# Designing a helical minibinder for a GerMN domain-containing protein

The site on this Streptomyces GerMN domain-containing protein is built largely from loops, with nonpolar side chains lying among exposed backbone groups and arginines. A binder has to cover the greasy surface without stranding polar groups that would otherwise bond to water. All structures and binding outcomes described here are computed predictions, not measurements.

Target sequence: MRRPTALALLLAAALTACGIDDTGPDPAGPAASGMPRAHDRSAPAVHVYFYSATGLERVSRLYRGPDARQRAIDELVRGPDAAERARGLISFVPATGAGPTLTVDAHGTADLYLPPTWTPGRTALRQLVCTAADGSRTTKVRLHPPADGPPTTERCTR

Starting binder, 94 residues: DRERERRRELLQQLEELAEQLLKLMRKYQRGRFDEEDYKVFVKLFERFKKVLKKLKKLDPGEYNDMFEQILEVLERFLRRAERERERERERERR

Predicted complex (target, then binder):
């Protein structure tokens, strides 16, 4: 009940703001205004992958805390917010309270465990793998399927 | 059971339709979206809506919310593309 009303209002506002061709500002979540590092010139963030008309697009979410790789997966499961949807971002990852679990070994290999109730297709898997790999095309992601079966080795492809 | 299998079929159909619609949106972004592409988009979009309606009747769940958000984005794109096709048809008639 709390969300449907807000979505309807945002949809009306989006009509006046321009369509999907509008490449307007790329703010993510509550705080594109995060803390720019004076030395490194970037704010602490995790990176999440959603689809746009151009393909798989990186979105930054402000986060300063432990377990950043797992947090990125949690943010992916939360999905695009209203502003991100207004600029054309889409997710095929279900928004659920119980999401995938990610562990990273000493060699940088990621093990991603899908919840047993998930039936993600190929498009959702690309989002998961690229988010788990933090966008690296060389990082190995072992995808553990929701049903019994051997894990597969995946790499982020954009 | 039959209901669980039906649900899986509808989810798969929605994902496949959304993938095809995204491919057409990519053609639009690259400036290669013509009248035939627009007509195909409309047909696929209408089918997406029909399949989503069936899924919602069968059992609402977290996948329904996901596809509603996808529908929101697709609908916005369609309105944009429709306006551009109308303007182009007008220019070609002159």
């Amino acid at each position: 009940m709390r969300r449907p009303t807000a979505l309807a209002l945002l949809l009306a506002a989006a009509l006046t703001a321009c369509g999907i061709d509008d490449t307007g500002p790329d703010p993510a979540g509550p705080a594109a205004s995060g803390m720019p590092r004076a030395h490194d010139r970037s704010a602490p963030a995790v990176h999440v992958y959603f689809y746009s008309a151009t393909g798989l697009e990186r979105v930054s979410r402000l986060y300063r805390g432990p377990d950043a790789r797992q947090r990125a997966i949690d943010e992916l499961v939360r999905g695009p917010d209203a502003a991100e949807r207004a600029r054309g971002l889409i997710s095929f990852v279900p928004a659920t309270g119980a999401g995938p679990t990610l562990t990273v070994d000493a060699h940088g290999t990621a093990d991603l465990y899908l919840p047993p109730t998930w039936t993600p297709g190929r498009t959702a898997l690309r989002q998961l793998v690229c988010t788990a790999a933090d966008g690296s095309r060389t990082t190995k992601v072992r995808l553990h399927p929701p049903a019994d079966g051997p894990p597969t080795t995946e790499r982020c492809t954009r | 059971d039959r209901e669980r299998e039906r649900r899986r079929e509808l989810l798969q159909q929605l994902e496949e339709l959304a993938e095809q619609l995204l491919k057409l949106m990519r053609k639009y972004q690259r400036g290669r979206f013509d009248e035939e592409d627009y007509k195909v988009f409309v047909k696929l979009f209408e089918r997406f809506k029909k399949v989503l309606k069936k899924l919602k009747k069968l059992d609402p769940g977290e996948y329904n919310d996901m596809f509603e958000q996808i529908l929101e984005v697709l609908e916005r794109f369609l309105r944009r593309a429709e306006r551009e096709r109308e303007r182009e048809r007008e220019r070609e008639r002159r």

Two binder helices face the site. On helix 1, Glu15, Ala18 and Leu22 meet target Phe92. On helix 3, Tyr63, Met66, Ile70 and Val73 lie along the target stretch from Gly88 to Pro94, while Glu72 forms a salt bridge with target Arg85. Each trial modifies the template, meaning the best design so far, and is compared with it.

## Trial 1: M25Y+I70Q+R79L

M25Y+I70Q+R79L gives a large predicted loss. In the template, binder Met25 touches target Ala53, binder Ile70 covers target Ile90 and Phe92, and binder Arg79 has no lasting partner. The variant cannot be placed reliably. A polar amide at position 70 may suit that nonpolar patch poorly, but its effect is not isolated.

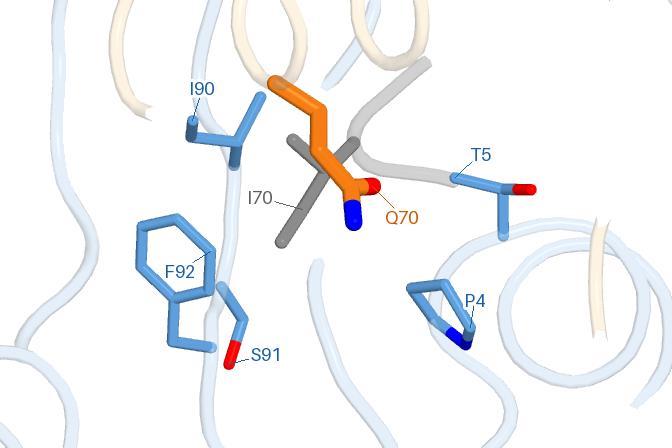
Binder change I70Q, with the old side chain gray, the new one orange, and target residues including Ile90 and Phe92 blue. These views use one predicted model apiece and draw its polar contacts as dashes; only those that persist from model to model count as bonds in the text.

## Trial 2: Y63F+Q69E+E84K

Y63F+Q69E+E84K is computed to be strongly unfavorable. Binder Tyr63 rests on target Pro94 and hydrogen-bonds to the target Thr119 backbone, a bond that a phenylalanine side chain cannot make. Binder Gln69 meets target Arg85, while binder Glu84 has no regular contact. With no dependable model of the variant, the missing hydroxyl is only one suspect.

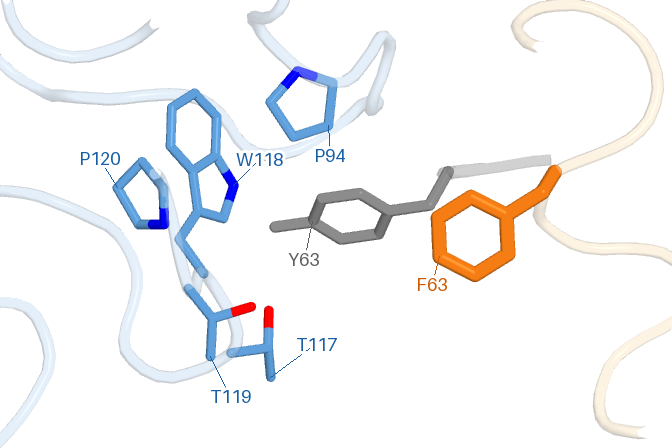
Binder change Y63F, overlaid near target Pro94, Trp118 and Thr119.

## Trial 3: E62G

E62G brings a predicted gain. Binder Glu62, on helix 3, only grazes target Ala95 and Thr96, and glycine grazes just the latter. The binder shifts, and its Glu15 loses hydrogen bonds to target Arg122 and Thr123. These contacts do not explain the gain. E62G is carried forward in the template.

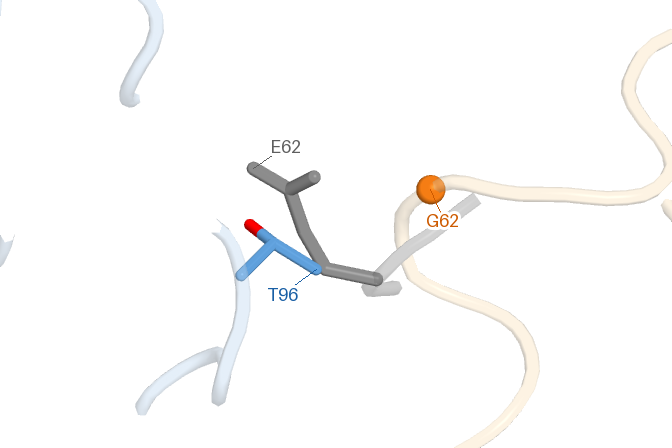
Binder change E62G, overlaid beside target Thr96.

## Trial 4: Y63W

Y63W produces a large predicted loss. Tryptophan keeps contact with target Pro94 and reaches Trp118, but the bond to the target Thr119 backbone disappears and the binder moves. Extra aromatic surface apparently cannot replace a well-placed hydroxyl.

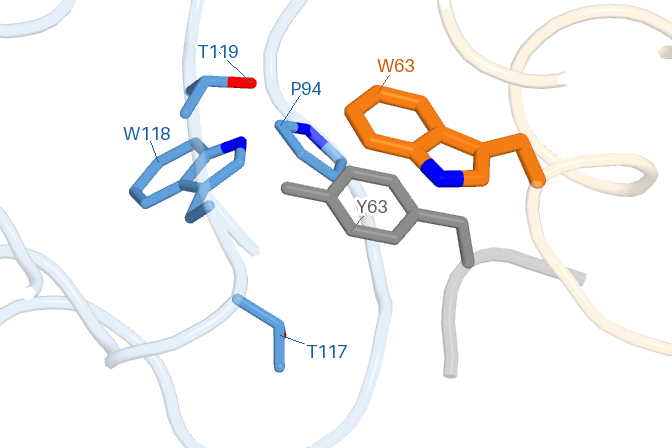
Binder change Y63W with target Pro94, Trp118 and Thr119.

## Trial 5: R80L

R80L is computed to be highly unfavorable. At this helix 3 position, both side chains touch target Leu10, outside the main site. Binder Arg76 loses its contact with target Ala86, though that hardly accounts for so large an effect.

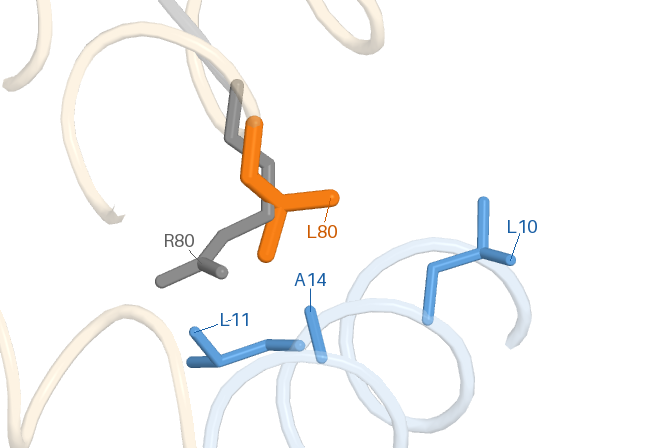
Binder change R80L near target Leu10, Leu11 and Ala14.

## Trial 6: R26K+Y63R+R76D

For R26K+Y63R+R76D, the predicted loss is large. Binder Lys26 settles against target Ala53, which the arginine only brushed. However, binder Arg63 trades target Pro94 and the Thr119 bond for Thr96, and binder Asp76 loses target Ala86. In the shifted complex, target Phe92 gains binder Glu19 but loses binder Ile70, plausibly a poor exchange for a nonpolar ring.

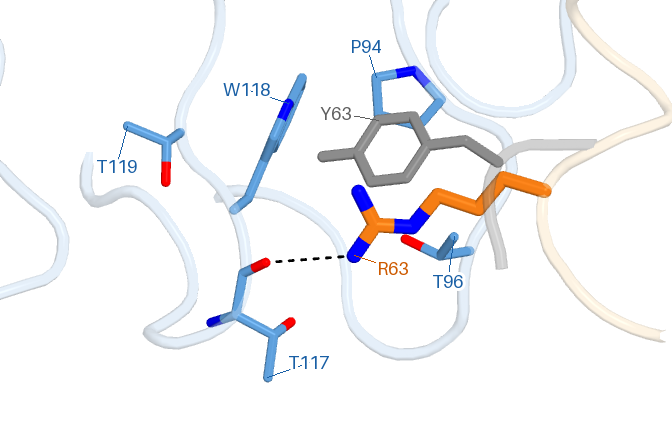
Binder change Y63R among target Pro94, Thr96 and Thr119.

## Trial 7: L11Q+E15Q+Q69F

L11Q+E15Q+Q69F is computed to be very unfavorable. In the template, binder Leu11 skims target Thr119, binder Glu15 lies against target Phe92 and Gly121, and binder Gln69 meets target Arg85. No trustworthy arrangement emerges for the variant, and the three changes cannot be separated.

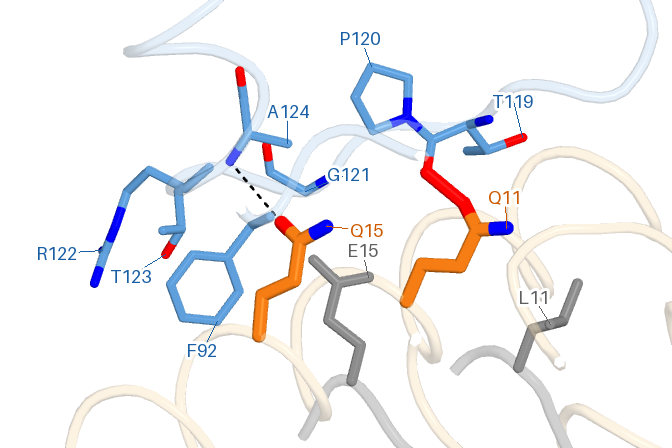
Binder changes E15Q and L11Q near target Phe92 and Thr119 through Ala124.

## Trial 8: M66V

M66V leads to a large predicted loss. Binder Met66 spans target Phe92, Val93 and Pro94, whereas the shorter valine misses Val93. Binder Glu15 regains hydrogen bonds to target Thr123, without compensating. Methionine's long, flexible chain probably follows this loop better, and valine is also a poorer helix former.

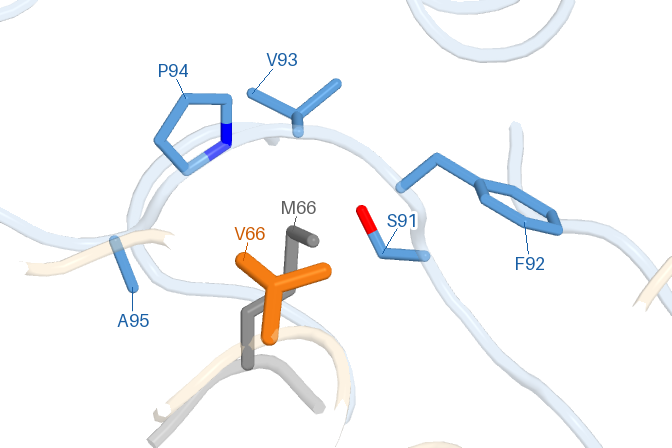
Binder change M66V against target Phe92, Val93 and Pro94.

## Trial 9: E15L

E15L on its own is computed to be strongly unfavorable. Binder Glu15 contacts target Phe92 and Gly121, so leucine might seem a natural fit, yet the binder's position becomes uncertain. Glutamate may suit this boundary by offering methylenes to the ring and a carboxylate to the polar region around target Arg122.

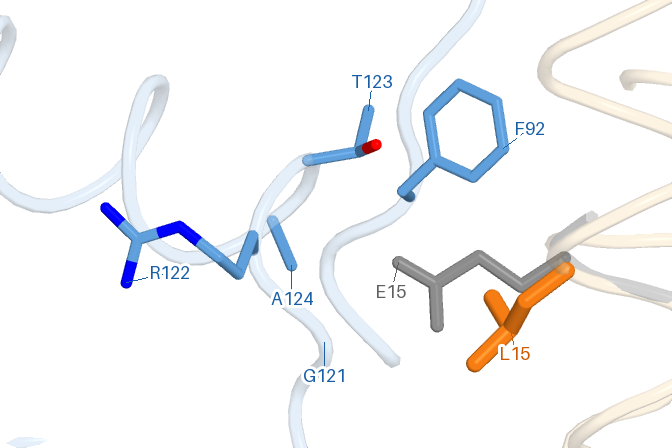
Binder change E15L, overlaid near target Phe92, Gly121 and Arg122.

## Trial 10: E72W

E72W gives a predicted loss. The tryptophan lies against target Arg85 and Ala86, and binder Arg76 gains a hydrogen bond to the target Ala86 backbone. The salt bridge to target Arg85 is gone, however, which suggests that charge pairing is worth more here than added surface.

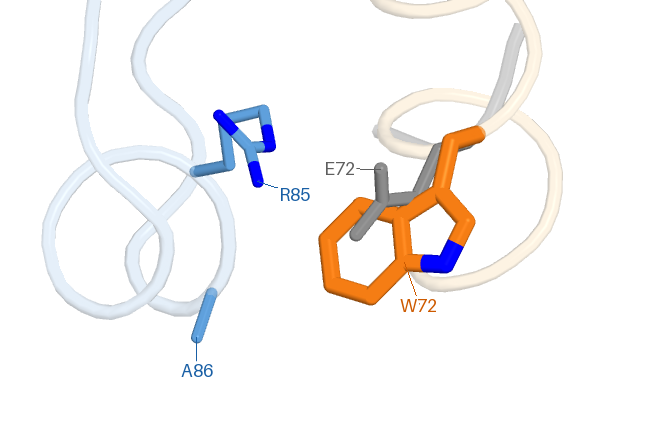
Binder change E72W beside target Arg85 and Ala86.

## Trial 11: L11H+R76W+E84L

A large predicted loss follows L11H+R76W+E84L. Binder position 76 moves from target Ala86 to Gly88, while binder positions 11 and 84 lose faint contacts with target Thr119 and Ala6, respectively. The whole binder shifts, perhaps to accommodate the bulky indole, although any of the changes could contribute.

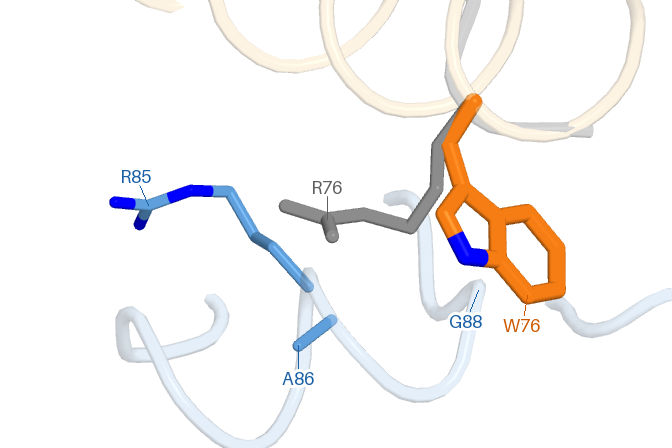
Binder change R76W with target Arg85, Ala86 and Gly88.

## Trial 12: M66Y

M66Y is computed to be highly unfavorable. Tyrosine retains the contacts with target Phe92, Val93 and Pro94 and adds a hydrogen bond to the Phe92 backbone. But the binder moves, and its Tyr63 loses the bond to target Thr119. The rigid ring seems to fit at a neighbor's expense, so reach alone is probably not enough at position 66.

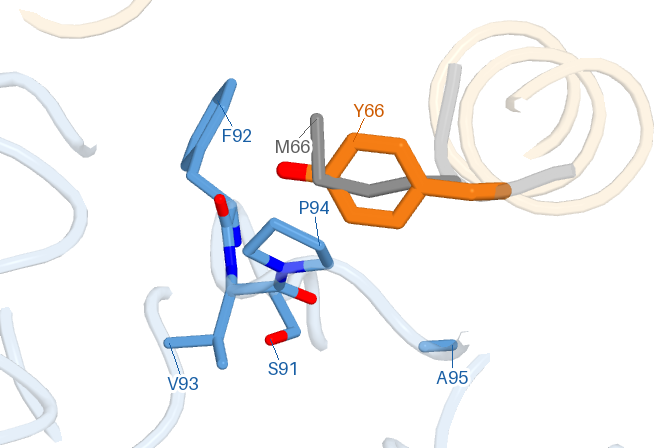
Binder change M66Y against target Phe92, Val93 and Pro94.

## Trial 13: E15S+E72K+R76Q

E15S+E72K+R76Q results in a large predicted loss. Serine shortens the binder side chain facing target Phe92 and Gly121, lysine puts a like charge opposite target Arg85, and glutamine replaces the arginine touching target Ala86. Charge repulsion is a plausible contributor, but the complex is too uncertain to show new contacts.

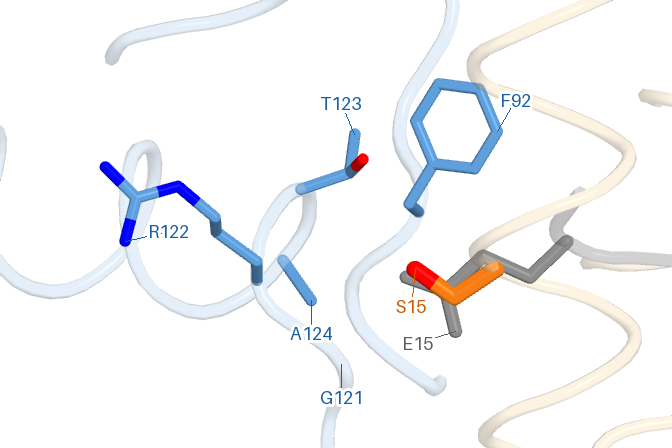
Binder change E15S near target Phe92, Gly121 and Thr123.

## Trial 14: E15Y+Y63W+I70L

E15Y+Y63W+I70L is computed to be very unfavorable. Binder Glu15 and Ile70 both border target Phe92, and both change shape here, while binder position 63 loses its hydroxyl. No reliable placement results. Because Y63W was already costly alone, this trial says little about the other two changes.

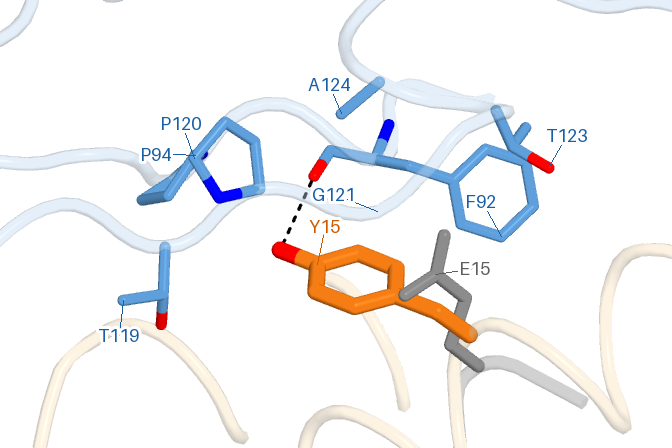
Binder change E15Y among target Phe92, Pro94 and Gly121.

## Trial 15: I70V+V73K+R80K

With I70V+V73K+R80K comes a large predicted loss. Binder Ile70 and Val73 jointly cover target Ile90, with Val73 also meeting target Arg85 and Gly88, and binder Arg80 touches target Leu10. The variant has no well-defined position. Trimming the nonpolar cover and bringing lysine near target Arg85 could both hurt.

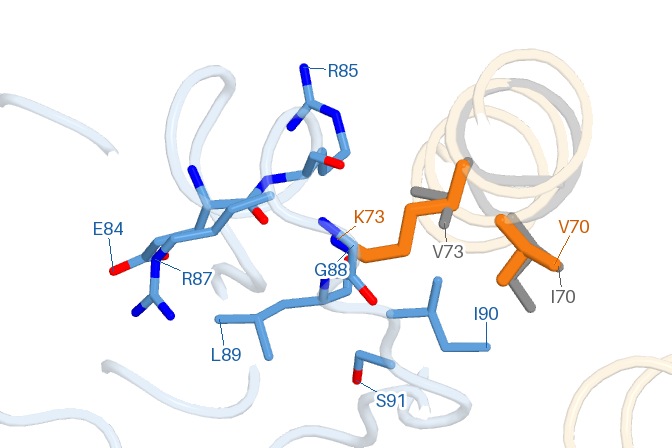
Binder changes V73K and I70V, overlaid near target Arg85, Gly88 and Ile90.

## Trial 16: L22Q

L22Q is computed to be strongly unfavorable. Binder Leu22 sits against target Tyr51 in the template, and with glutamine the complex cannot be modelled with confidence. The likely reason is that an amide is costly to withdraw from water onto a nonpolar surface.

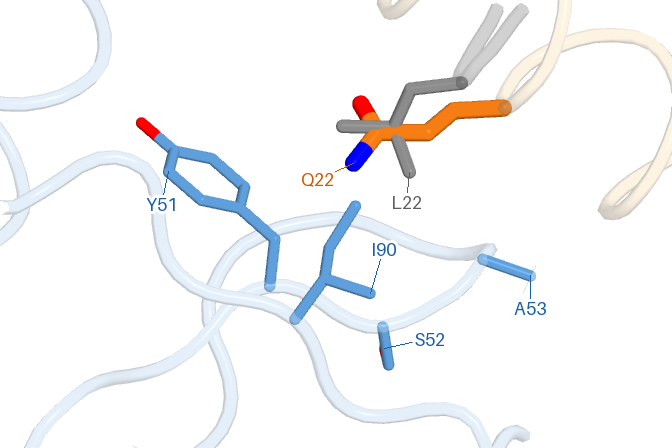
Binder change L22Q beside target Tyr51, Ala53 and Ile90.

## Trial 17: D34T+Q69N+R79K

D34T+Q69N+R79K is computed to be favorable. Binder Asn69 keeps the contact with target Arg85 using a shorter amide side chain. Binder positions 34, in a loop, and 79, on helix 3, have no persistent target contact before or after. The binder shifts, but the contacts neither explain the gain nor single out one change. All three enter the template.

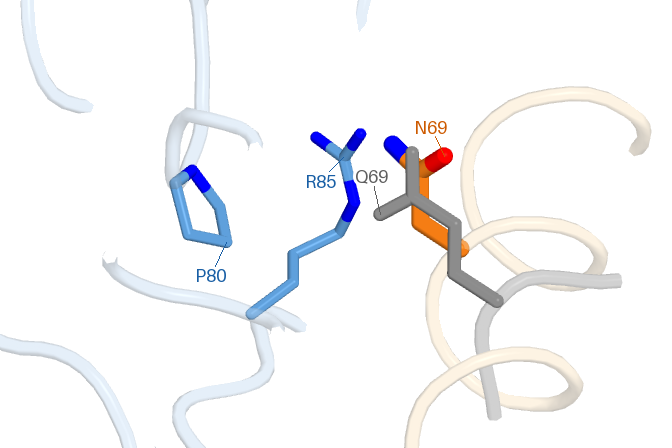
Binder change Q69N with target Pro80 and Arg85.

## The resulting design: D34T+E62G+Q69N+R79K

The best design combines the changes from trials 3 and 17, with a large predicted gain over the start and a confidently modelled interface.

Final sequence: DRERERRRELLQQLEELAEQLLKLMRKYQRGRFTEEDYKVFVKLFERFKKVLKKLKKLDPGGYNDMFENILEVLERFLKRAERERERERERERR

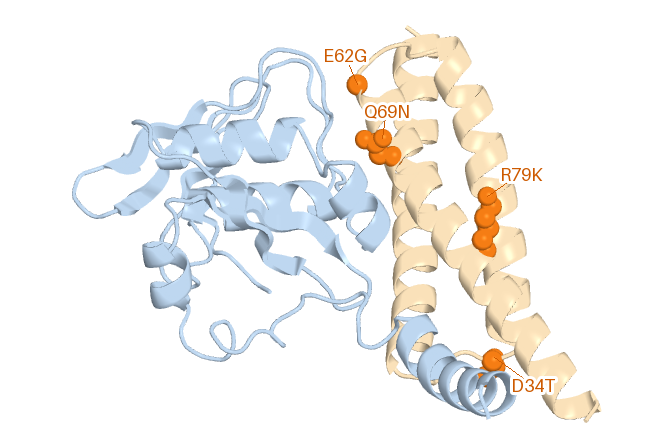
The whole final complex, with the target pale blue, the binder pale orange, and side chains that differ from the start as orange spheres.

## What this target wants from a binder

The predictions favor a nonpolar core over target Ile90 through Pro94, supplied by binder Ala18, Leu22, Met66, Ile70 and Val73. Single changes support leucine over glutamine at 22, and flexible methionine over valine or tyrosine at 66. The case for aliphatic residues at 70 and 73 rests on contacts and combined changes, and Ala18 is untested.

Around this core, they favor specific polar partners: binder Tyr63 bonding to the target Thr119 backbone, binder Glu72 pairing with target Arg85, and binder Glu15 beside target Phe92. In the final model, binder Asn69 and Arg76 also touch target Arg85 and Ala86, while binder Glu19 and Arg26 hydrogen-bond to target Thr123 and the Ala53 backbone, respectively.

The predictions argue against polar side chains in the core, leucine at 15, and bulky rings that add contact at the cost of an existing hydrogen bond or salt bridge. They favor preserving the central contacts and making modest changes at the rim or beyond it.